The site on this target is a surface of packed helices that offers a binder very little charge. Leucine, valine, isoleucine and tryptophan side chains form greasy patches, and small residues such as threonine, alanine and glycine lie between them, with E81 and D38 as the acidic exceptions. A binder has to cover the greasy parts closely without burying polar groups that find no partner.

The target is a pectinesterase inhibitor domain-containing protein from apple, Malus domestica, and the sequence may be one domain of it. The binder is an antibody Fv, a heavy and a light variable domain, numbered sequentially along each chain. Nobody has measured binding here; the structures and the effects of every change come from computed predictions.

Target sequence: MPRAIIRFQHTPPPPLQSDVRTARALNSCVELFQYAVDCFHNALAFMDQLGTPGTPSFHDQIWKTNVQLTAAGTNAQTCQESFDIVKDGPLKTEVSNRVDDLSKLAGNALSLLVKIG

Starting design, heavy then light: VH: QVQLPESGPRLVKPSETLSLTCSVSGESIITYDSQWTWIRQHPGKGLEWIGNIHVVARPEYSPSLKTRLTISIDTSKNQFYLRLNSATAADTAVYYCARLRVRVGGRGEPYYWIDVWGQGTTVTVSS VL: DIVMTQSPLSLPVTPGEPASISCRSSQSLVNSDGLNLLDWYLQKPGQSPQLLIYLASKRFSGVPDRFSGSGSGTYFTLKISRVEAEDVGVYYCMQTRQLPYTFGQGTKVEIK

Backbone model:
């Protein structure tokens, strides 16, 4: 499990009522990011279970793995986009950093799939 | 910004192979959330999807062209290609490469839309 | 194959007035998540197509809010609330619900 994803789950909610937009963006983003983490773990599990290259089963497993990587990366990005209406600040920066970390992990996993396939 | 310039011969003789290159600039062709797509537009007519390819999937082809069509990718050159064998005058068109975005819904079903188009290249099939 | 039928095929407009284009599909475009897999493109004279609306109703980044999409299942509408001179060109709907992906015939919008 990527450490950046674990740290993201401990981000505290905004403390002020004037930050209602921030609180709602964070709540939506936590749900999306948790789903993204689950998809990334599914992709890793599929990669661990890859069969013999060149078989129809192998090609299906590679595509299923990519579907999970796509779900991980794009839902993390949707979480970041929820913060577009939020004023710049330390929380928005931390969200961006954690989304970037997961997106890089998903991209690295795809690069491995390209080499294996 | 992502750009998708097309290149290749503008004139192809009948029965020969139509070959085009799309150079992907501004991002890596190795991406989980994009399929790389060819679309054509016949003179004075509408748009026709030809096919697409993902770096880790087999290409998908229009059934009307499938027997003559090859779409391939070269990750080291950041390019993808269209090869259409046994060209006829009916293949005269403007050819576009495009980026087909991939998203995945909660039930695990991928869905798509095109968000970037190349500038297009005209290919004439004529004696 | 899913057949996409646009109406009208030619649409002369007066600047400042509204315009509406319809698109019908021979089969439902709804996927298992309830999304309508229907997109709208504009091809301005001498240009490549550009995305206006995706998923039936979502405006793509940078598209003016005078453009809106609506509809579900097999019938979809693109509306321009106040047509401007820069809106001329050919409008296409496209389905990505199933292979092969297909476009409508196009609607040519021009100033009268």
């Amino acid at each position: 499990m990527p450490r950046a994803i674990i740290r993201f789950q401990h981000t505290p909610p905004p403390p002020l009522q004037s930050d209602v937009r921030t609180a709602r963006a964070l709540n939506s983003c936590v749900e999306l990011f948790q789903y993204a983490v689950d998809c990334f773990h599914n992709a890793l599990a599929f990669m661990d279970q890859l069969g013999t290259p060149g078989t129809p089963s192998f090609h299906d497993q590679i595509w299923k793995t990519n579907v999970q990587l796509t779900a991980a990366g794009t839902n993390a990005q949707t979480c970041q986009e929820s913060f577009d209406i939020v004023k710049d600040g330390p929380l928005k920066t931390e969200v961006s950093n954690r989304v970037d970390d997961l997106s890089k992990l998903a991209g690295n996993a795809l690069s491995l799939l390209v080499k294996i396939g | 910004q992502v750009q998708l310039p097309e290149s290749g011969p503008r004139l192809v003789k009948p029965s020969e192979t139509l070959s085009l290159t799309c150079s992907v600039s501004g991002e890596s062709i190795i991406t989980y959330d994009s399929q790389w797509t060819w679309i054509r537009q016949h003179p004075g007519k509408g748009l026709e999807w030809i096919g697409n390819i993902h770096v880790v999937a087999r290409p998908e082809y229009s059934p009307s062209l499938k027997t003559r069509l090859t779409i391939s990718i070269d990750t080291s050159k950041n390019q993808f290609y269209l090869r259409l064998n046994s060209a006829t005058a009916a293949d005269t068109a403007v050819y576009y490469c495009a980026r087909l975005r991939v998203r995945v819904g909660g039930r695990g079903e991928p869905y798509y839309w095109i968000d970037v188009w190349g500038q297009g290249t005209t290919v004439t099939v004529s004696s | 194959d899913i057949v996409m039928t646009q109406s009208p095929l030619s649409l002369p407009v007066t600047p400042g007035e509204p315009a509406s284009i319809s698109c019908r599909s021979s089969q439902s475009l709804v996927n298992s998540d309830g999304l309508n897999l229907l997109d709208w493109y504009l091809q301005k004279p001498g240009q490549s197509p550009q995305l206006l609306i995706y998923l039936a109703s979502k405006r793509f980044s940078g598209v003016p809010d005078r453009f809106s999409g609506s509809g579900s299942g097999t019938y979809f509408t693109l509306k321009i609330s106040r047509v401007e001179a820069e809106d001329v060109g050919v409008y296409y709907c496209m389905q990505t619900r199933q292979l092969p992906y297909t476009f409508g015939q196009g609607t040519k919008v021009e100033i009268k």

In the starting model the heavy chain makes the main contacts. Y32 sits in the first loop, H54, V55 and V56 in the second, and V102, R103 and V104 in the third. Each mutant below is compared with the parent, the best design so far.

The first mutant carries heavy I30W. I30 is in the first heavy loop, and its side chain rests against target L110. Looked at I30W today. Predicted call: strongly reduces binding. The parent stays. The model gives no trustworthy placement for W30, so its contacts can't be read. One possible reason is size: tryptophan is much bulkier than isoleucine and may not fit here.

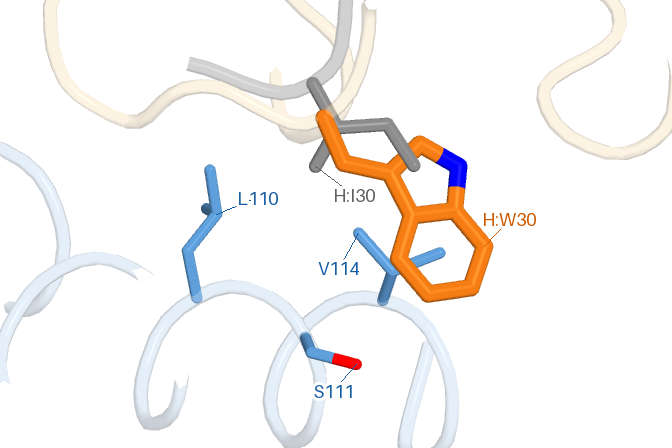
Heavy I30W near target residues L110, S111 and V114, with the old side chain in gray, the new one in orange and the target's residues in blue. These views use one predicted model apiece and draw its polar contacts as dashes; only those that persist from model to model count as bonds in the text.

Next comes heavy Y32M. In the parent, the backbone of Y32 hydrogen-bonds to target N66 and T70, while its ring lies against L69, T70, G73 and A106. Y32M seems to diminish predicted affinity by a large margin, so the parent is kept. M32 retains both backbone hydrogen bonds and touches L69 and A106, but loses side-chain contact with T70 and G73. Methionine is greasy but has no flat ring, which probably costs it coverage of these small residues.

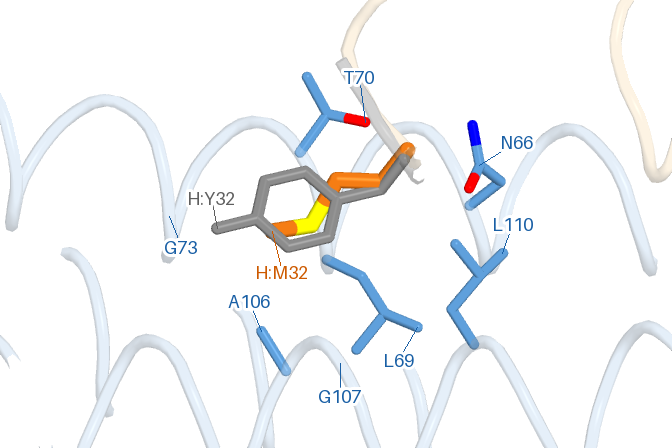
Heavy Y32M beside target residues N66, L69, T70, G73, A106, G107 and L110.

Heavy Y32K tests a long, positively charged side chain at the same place, replacing the same tyrosine contacts. With Y32K, the overall complex seems much more loosely bound in the prediction, and the parent stands. K32 has no reliable modelled position. The likely problem is its charge, set among mostly uncharged target residues.

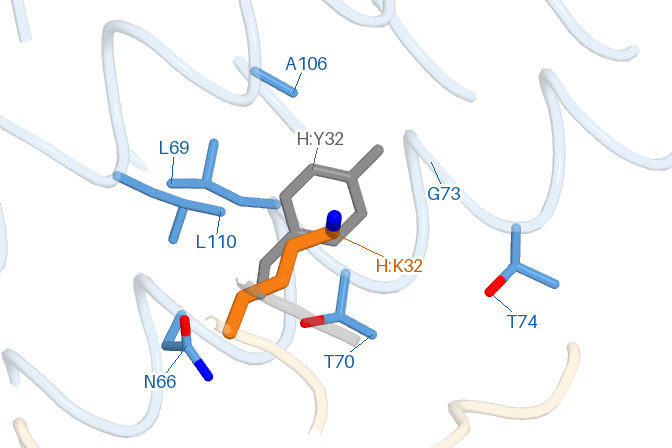
Heavy Y32K beside target residues N66, L69, T70, G73, T74, A106 and L110.

The next mutant makes three changes: heavy Y32S, D33Q and R58K. Y32 has the contacts already described, D33 only grazes target T70 and T74, and R58, in the second loop, lies against H59. Looked at the trio today. Predicted call: strongly reduces binding. The parent remains. None of the three new residues is placed reliably. Serine is far smaller than tyrosine and may leave a gap, but the changes came together, so the loss can't be assigned to any one of them.

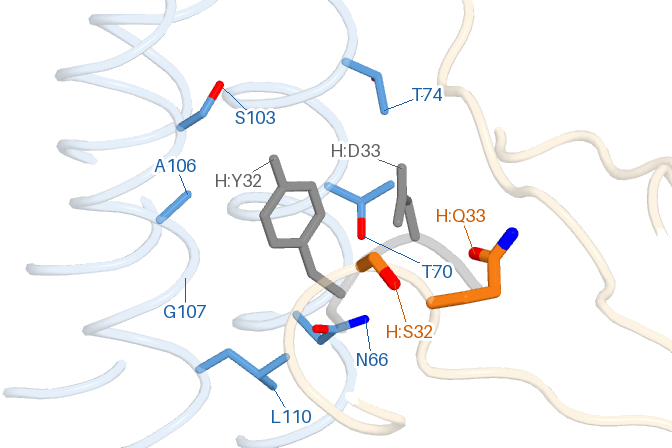
Heavy Y32S and D33Q laid onto the earlier design's pose, near target residues N66, T70, T74, S103, A106, G107 and L110.

Another triple mutant combines heavy Y32F, V55P and G105A. Here Y32 again starts with its ring against L69, T70, G73 and A106, V55 touches L110 and V114, and G105 in the third loop only brushes Y35. The combination seems to enhance predicted affinity, and it becomes the new parent. F32 keeps a backbone hydrogen bond to T70, loses the one to N66, and reaches T70, G73, T74, S103, A106 and G107. P55 just grazes V114, and A105 grazes N75. Elsewhere, R103 forms a salt bridge with E81, I30 reaches V114, and H54 leaves W63 and N66 for L110. A phenylalanine ring without tyrosine's hydroxyl plausibly suits this pocket, but the gain belongs to the set, not to any single change.

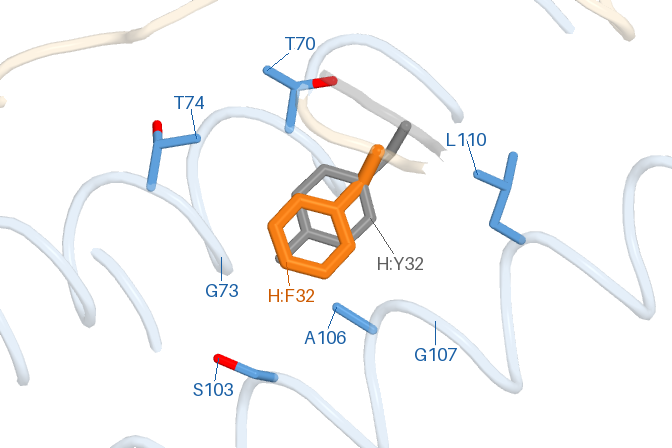
Heavy Y32F beside target residues T70, G73, T74, S103, A106, G107 and L110.

Heavy V104Y follows, in the third loop. In this parent, V104 touches target A71, and its backbone hydrogen-bonds to T74 and N75. With V104Y, the overall complex seems more tightly bound in the prediction, and the mutant is carried forward. Y104 now covers both T70 and A71, and its backbone bonds to T74 and T78. The larger aromatic side chain probably fills this shallow area better than valine.

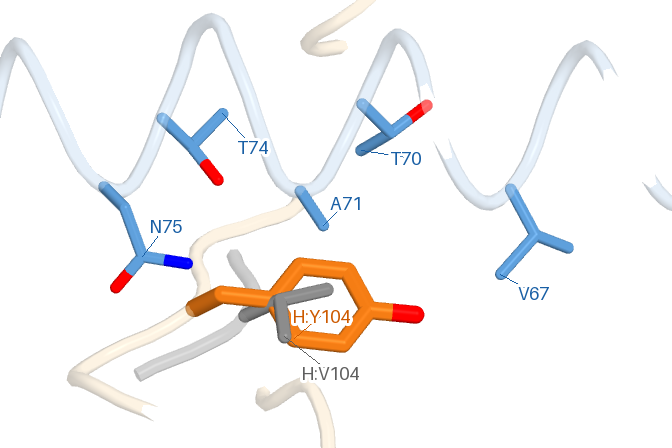
Heavy V104Y beside target residues V67, T70, A71, T74 and N75.

Heavy T31S trims one methyl group from a first-loop residue that only skims target L110. Looked at T31S today. Predicted call: does nothing to binding. The parent is retained. S31 skims L110 in the same way, which fits a small change at the edge of the contact.

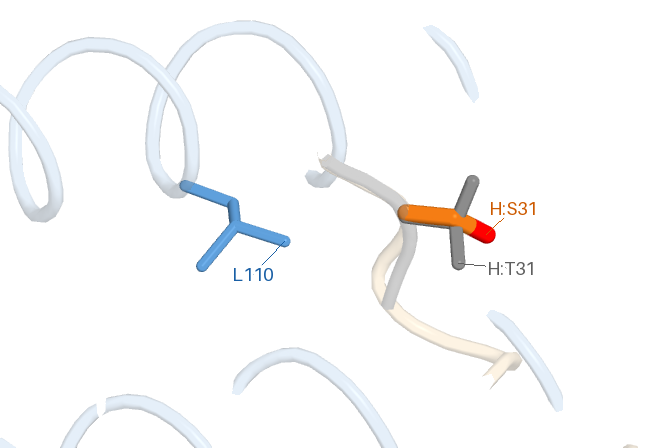
Heavy T31S beside target residue L110.

Heavy Y104T returns to the third loop, where Y104 lies over T70 and A71 and its backbone holds T74 and T78. Y104T seems to diminish predicted affinity, and the parent stays. T104 keeps the backbone hydrogen bonds and adds a side-chain hydrogen bond to T74, but its contact with T70 and A71 is gone. V56 also loses L110. The extra hydrogen bond apparently doesn't repay the lost aromatic surface.

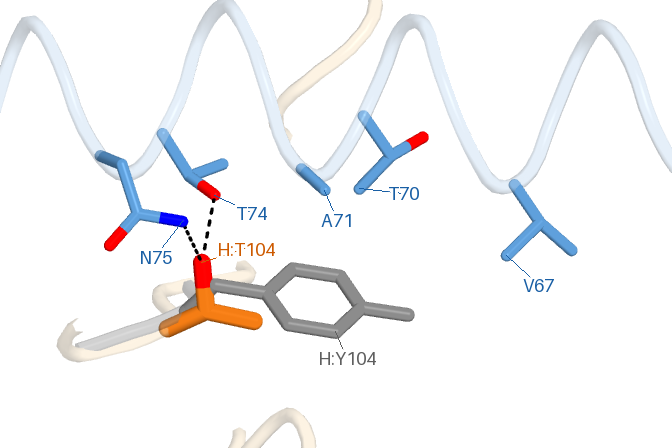
Heavy Y104T beside target residues V67, T70, A71, T74 and N75.

In the second loop, heavy H54Y replaces a histidine that touches target L110. With H54Y, the overall complex seems more tightly bound in the prediction, and this mutant becomes the parent. Y54 turns to W63, and R58 now touches W63 too. F32 gives up G107, and V56 gives up L110 and V114, so the gain comes despite some lost contacts. An aromatic partner for the target's tryptophan is the likely benefit.

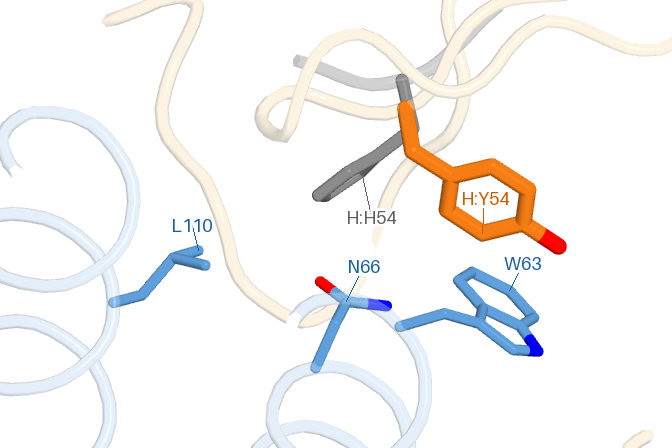
Heavy H54Y beside target residues W63, N66 and L110.

Heavy R103N removes a charged side chain that lies against target T74 and forms a salt bridge with E81. Looked at R103N today. Predicted call: does nothing to binding. The parent is kept. N103 only grazes T74 and T78, and the salt bridge is lost. The contacts alone would suggest a penalty; perhaps this charge pair adds little overall.

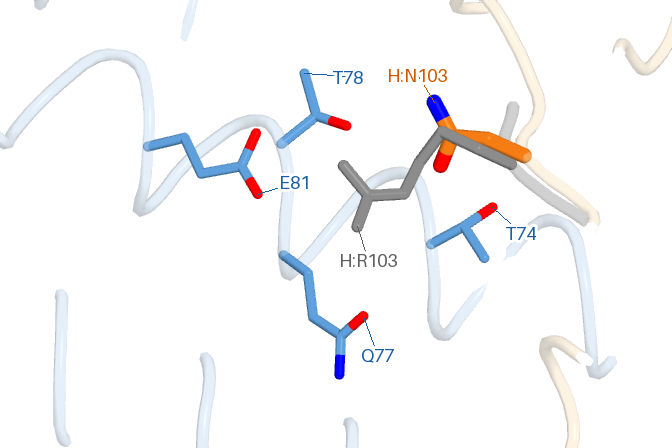
Heavy R103N beside target residues T74, Q77, T78 and E81.

Heavy P55Y puts a large aromatic residue where P55 only grazes target V114. P55Y seems to diminish predicted affinity by a large margin, so the parent stays. Yet Y55 hydrogen-bonds to N66 and touches L110 and V114. F32 gains L110 but loses A106, V56 loses I62, and framework residue T75 loses V114. The contact changes don't explain so large a drop.

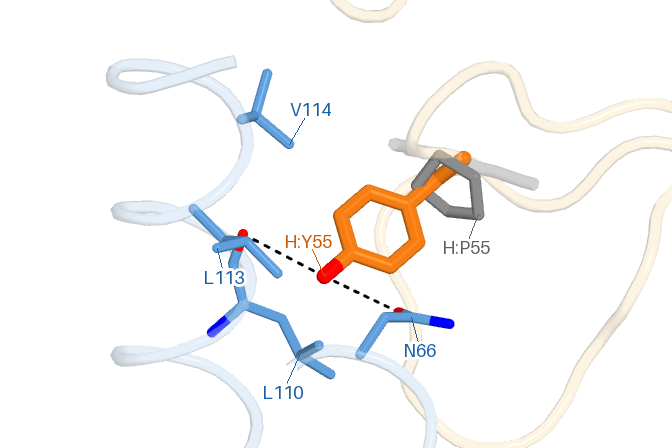
Heavy P55Y beside target residues N66, L110, L113 and V114.

Heavy R107M swaps a charged third-loop residue that rests against target Y35. With R107M, the overall complex seems just as tightly bound in the prediction, and the parent is unchanged. M107 touches Y35, D38 and C39, while Y104 gains V67. Methionine can still cover Y35 without arginine's charge, which may be why nothing is lost.

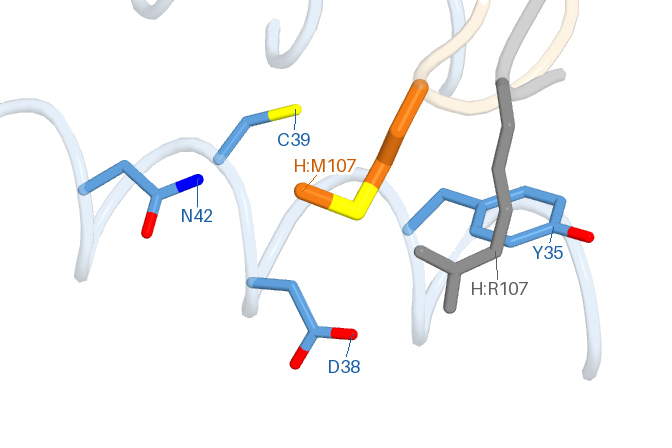
Heavy R107M beside target residues Y35, D38, C39 and N42.

Heavy R107P tries a short, rigid residue in the same place, against the same Y35 contact. Looked at R107P today. Predicted call: does nothing to binding. The parent stays again. P107 still touches Y35, and F32 regains G107. A compact nonpolar side chain seems enough here.

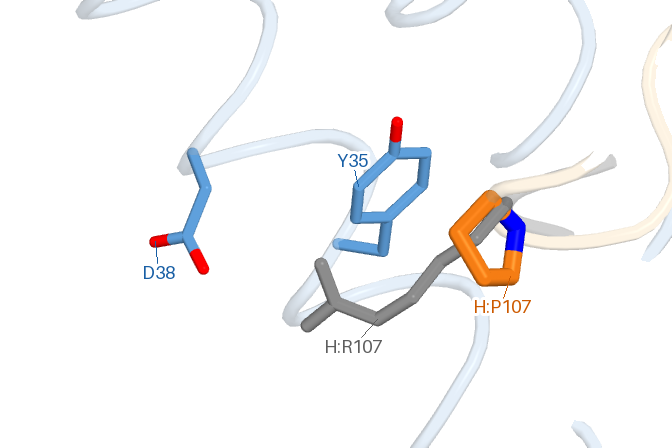
Heavy R107P beside target residues Y35 and D38.

Heavy T31I makes the residue skimming target L110 larger and greasier. T31I seems to leave predicted affinity intact, and the parent is retained. I31 still only skims L110, although P55 now touches that leucine. The added greasy surface finds little to cover, which may explain the flat result.

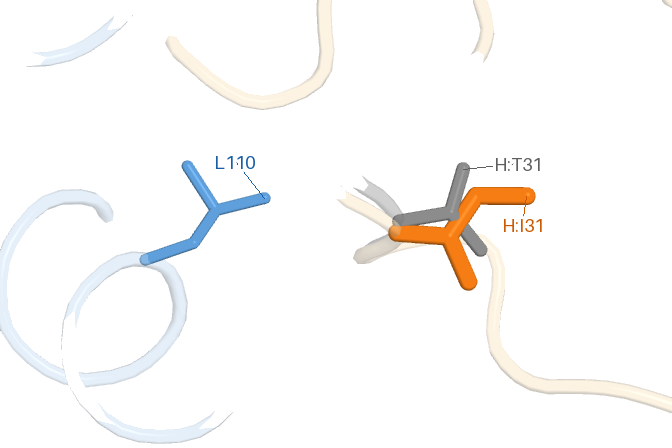
Heavy T31I beside target residue L110.

Heavy F32R replaces the first-loop ring, which now touches T70, G73, T74, Q77, S103 and A106 while its backbone bonds to T70. With F32R, the overall complex seems more loosely bound in the prediction, and the parent stays. R32 keeps the backbone hydrogen bond and gains a side-chain one to S103, but touches only G73 and S103 besides. R103 also gains a hydrogen bond to T78. Arginine's charge and lack of a ring probably suit this mostly uncharged pocket poorly.

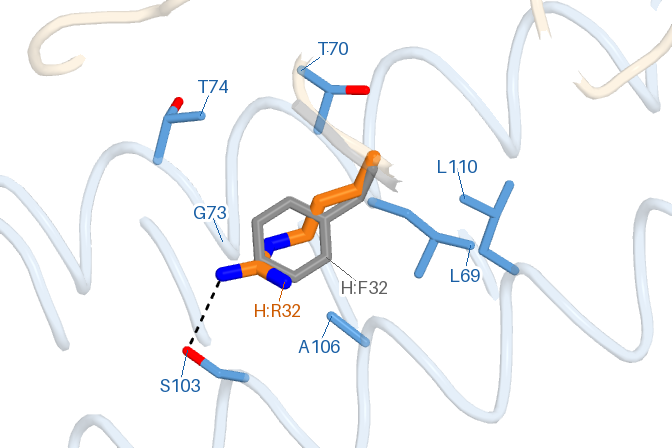
Heavy F32R beside target residues L69, T70, G73, T74, S103, A106 and L110.

The last mutant joins heavy F32W, V56I and V102T. F32 has the contacts just given, V56 touches I62, N66 and L113, and V102 touches T70. Looked at the trio today. Predicted call: does nothing to binding. The parent stands. W32 keeps most of the ring's contacts and hydrogen-bonds to the backbone of S103, I56 adds W63, and T102 still touches T70. The new side chains resemble the old ones in size or shape, which may be why the set is neutral, though opposing effects could be hidden within it.

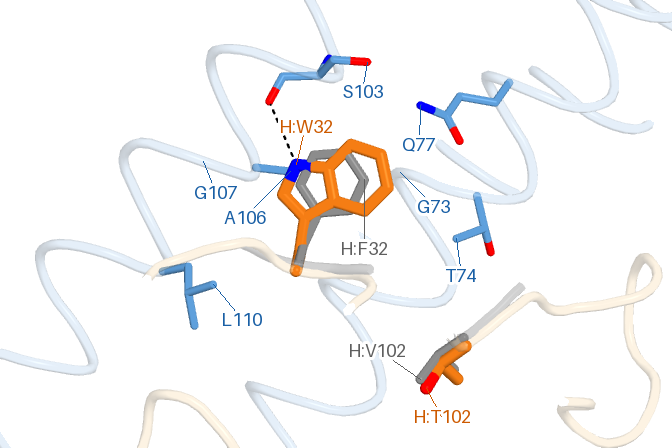
Heavy F32W and V102T beside target residues G73, T74, Q77, S103, A106 and G107, with L110 nearby.

The best design is therefore the parent that took on H54Y, which also carries Y32F, V55P, G105A and V104Y. It is predicted to bind far better than the start.

Final design, heavy then light: VH: QVQLPESGPRLVKPSETLSLTCSVSGESIITFDSQWTWIRQHPGKGLEWIGNIYPVARPEYSPSLKTRLTISIDTSKNQFYLRLNSATAADTAVYYCARLRVRYAGRGEPYYWIDVWGQGTTVTVSS VL: DIVMTQSPLSLPVTPGEPASISCRSSQSLVNSDGLNLLDWYLQKPGQSPQLLIYLASKRFSGVPDRFSGSGSGTYFTLKISRVEAEDVGVYYCMQTRQLPYTFGQGTKVEIK

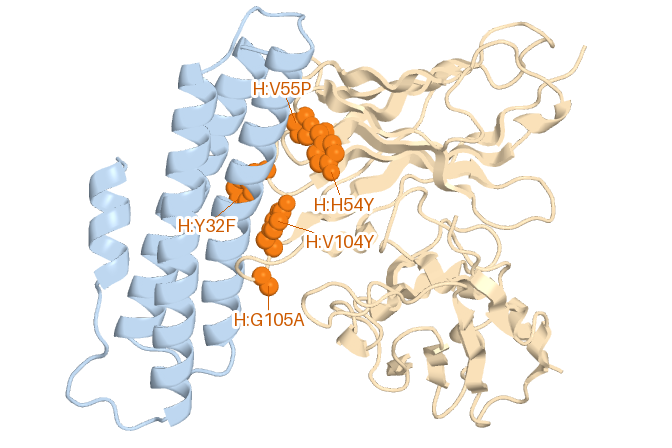
The whole final complex, with the target in pale blue, the binder in pale orange, and the side chains that differ from the start as orange spheres.

What this target wants, as far as the predictions favor anything, is aromatic surface at three heavy-chain positions. Position 32 faces the small residues around T70, G73 and A106. Phenylalanine is the safest choice there, and tryptophan is tolerated within a neutral set. Methionine, lysine and arginine are all predicted to weaken binding, and serine appears only in a failed combination. Position 104 favors tyrosine over T70 and A71; threonine does worse even with an added hydrogen bond. Position 54 favors tyrosine against W63.

Around these, keep I30 and avoid tryptophan there. Keep P55 in this background and avoid tyrosine, however good its contacts look; whether proline itself beats the original valine remains untested. V56 and V102 supply greasy contacts, and their swaps to isoleucine and threonine were seen only together with F32W. Positions 31, 103 and 107 leave room for other needs: small or greasy residues pass at 31, asparagine at 103, and methionine or proline at 107. The salt bridge to E81 is thus optional in these predictions. Above all, a longer list of contacts is not a reliable guide to a better predicted binder.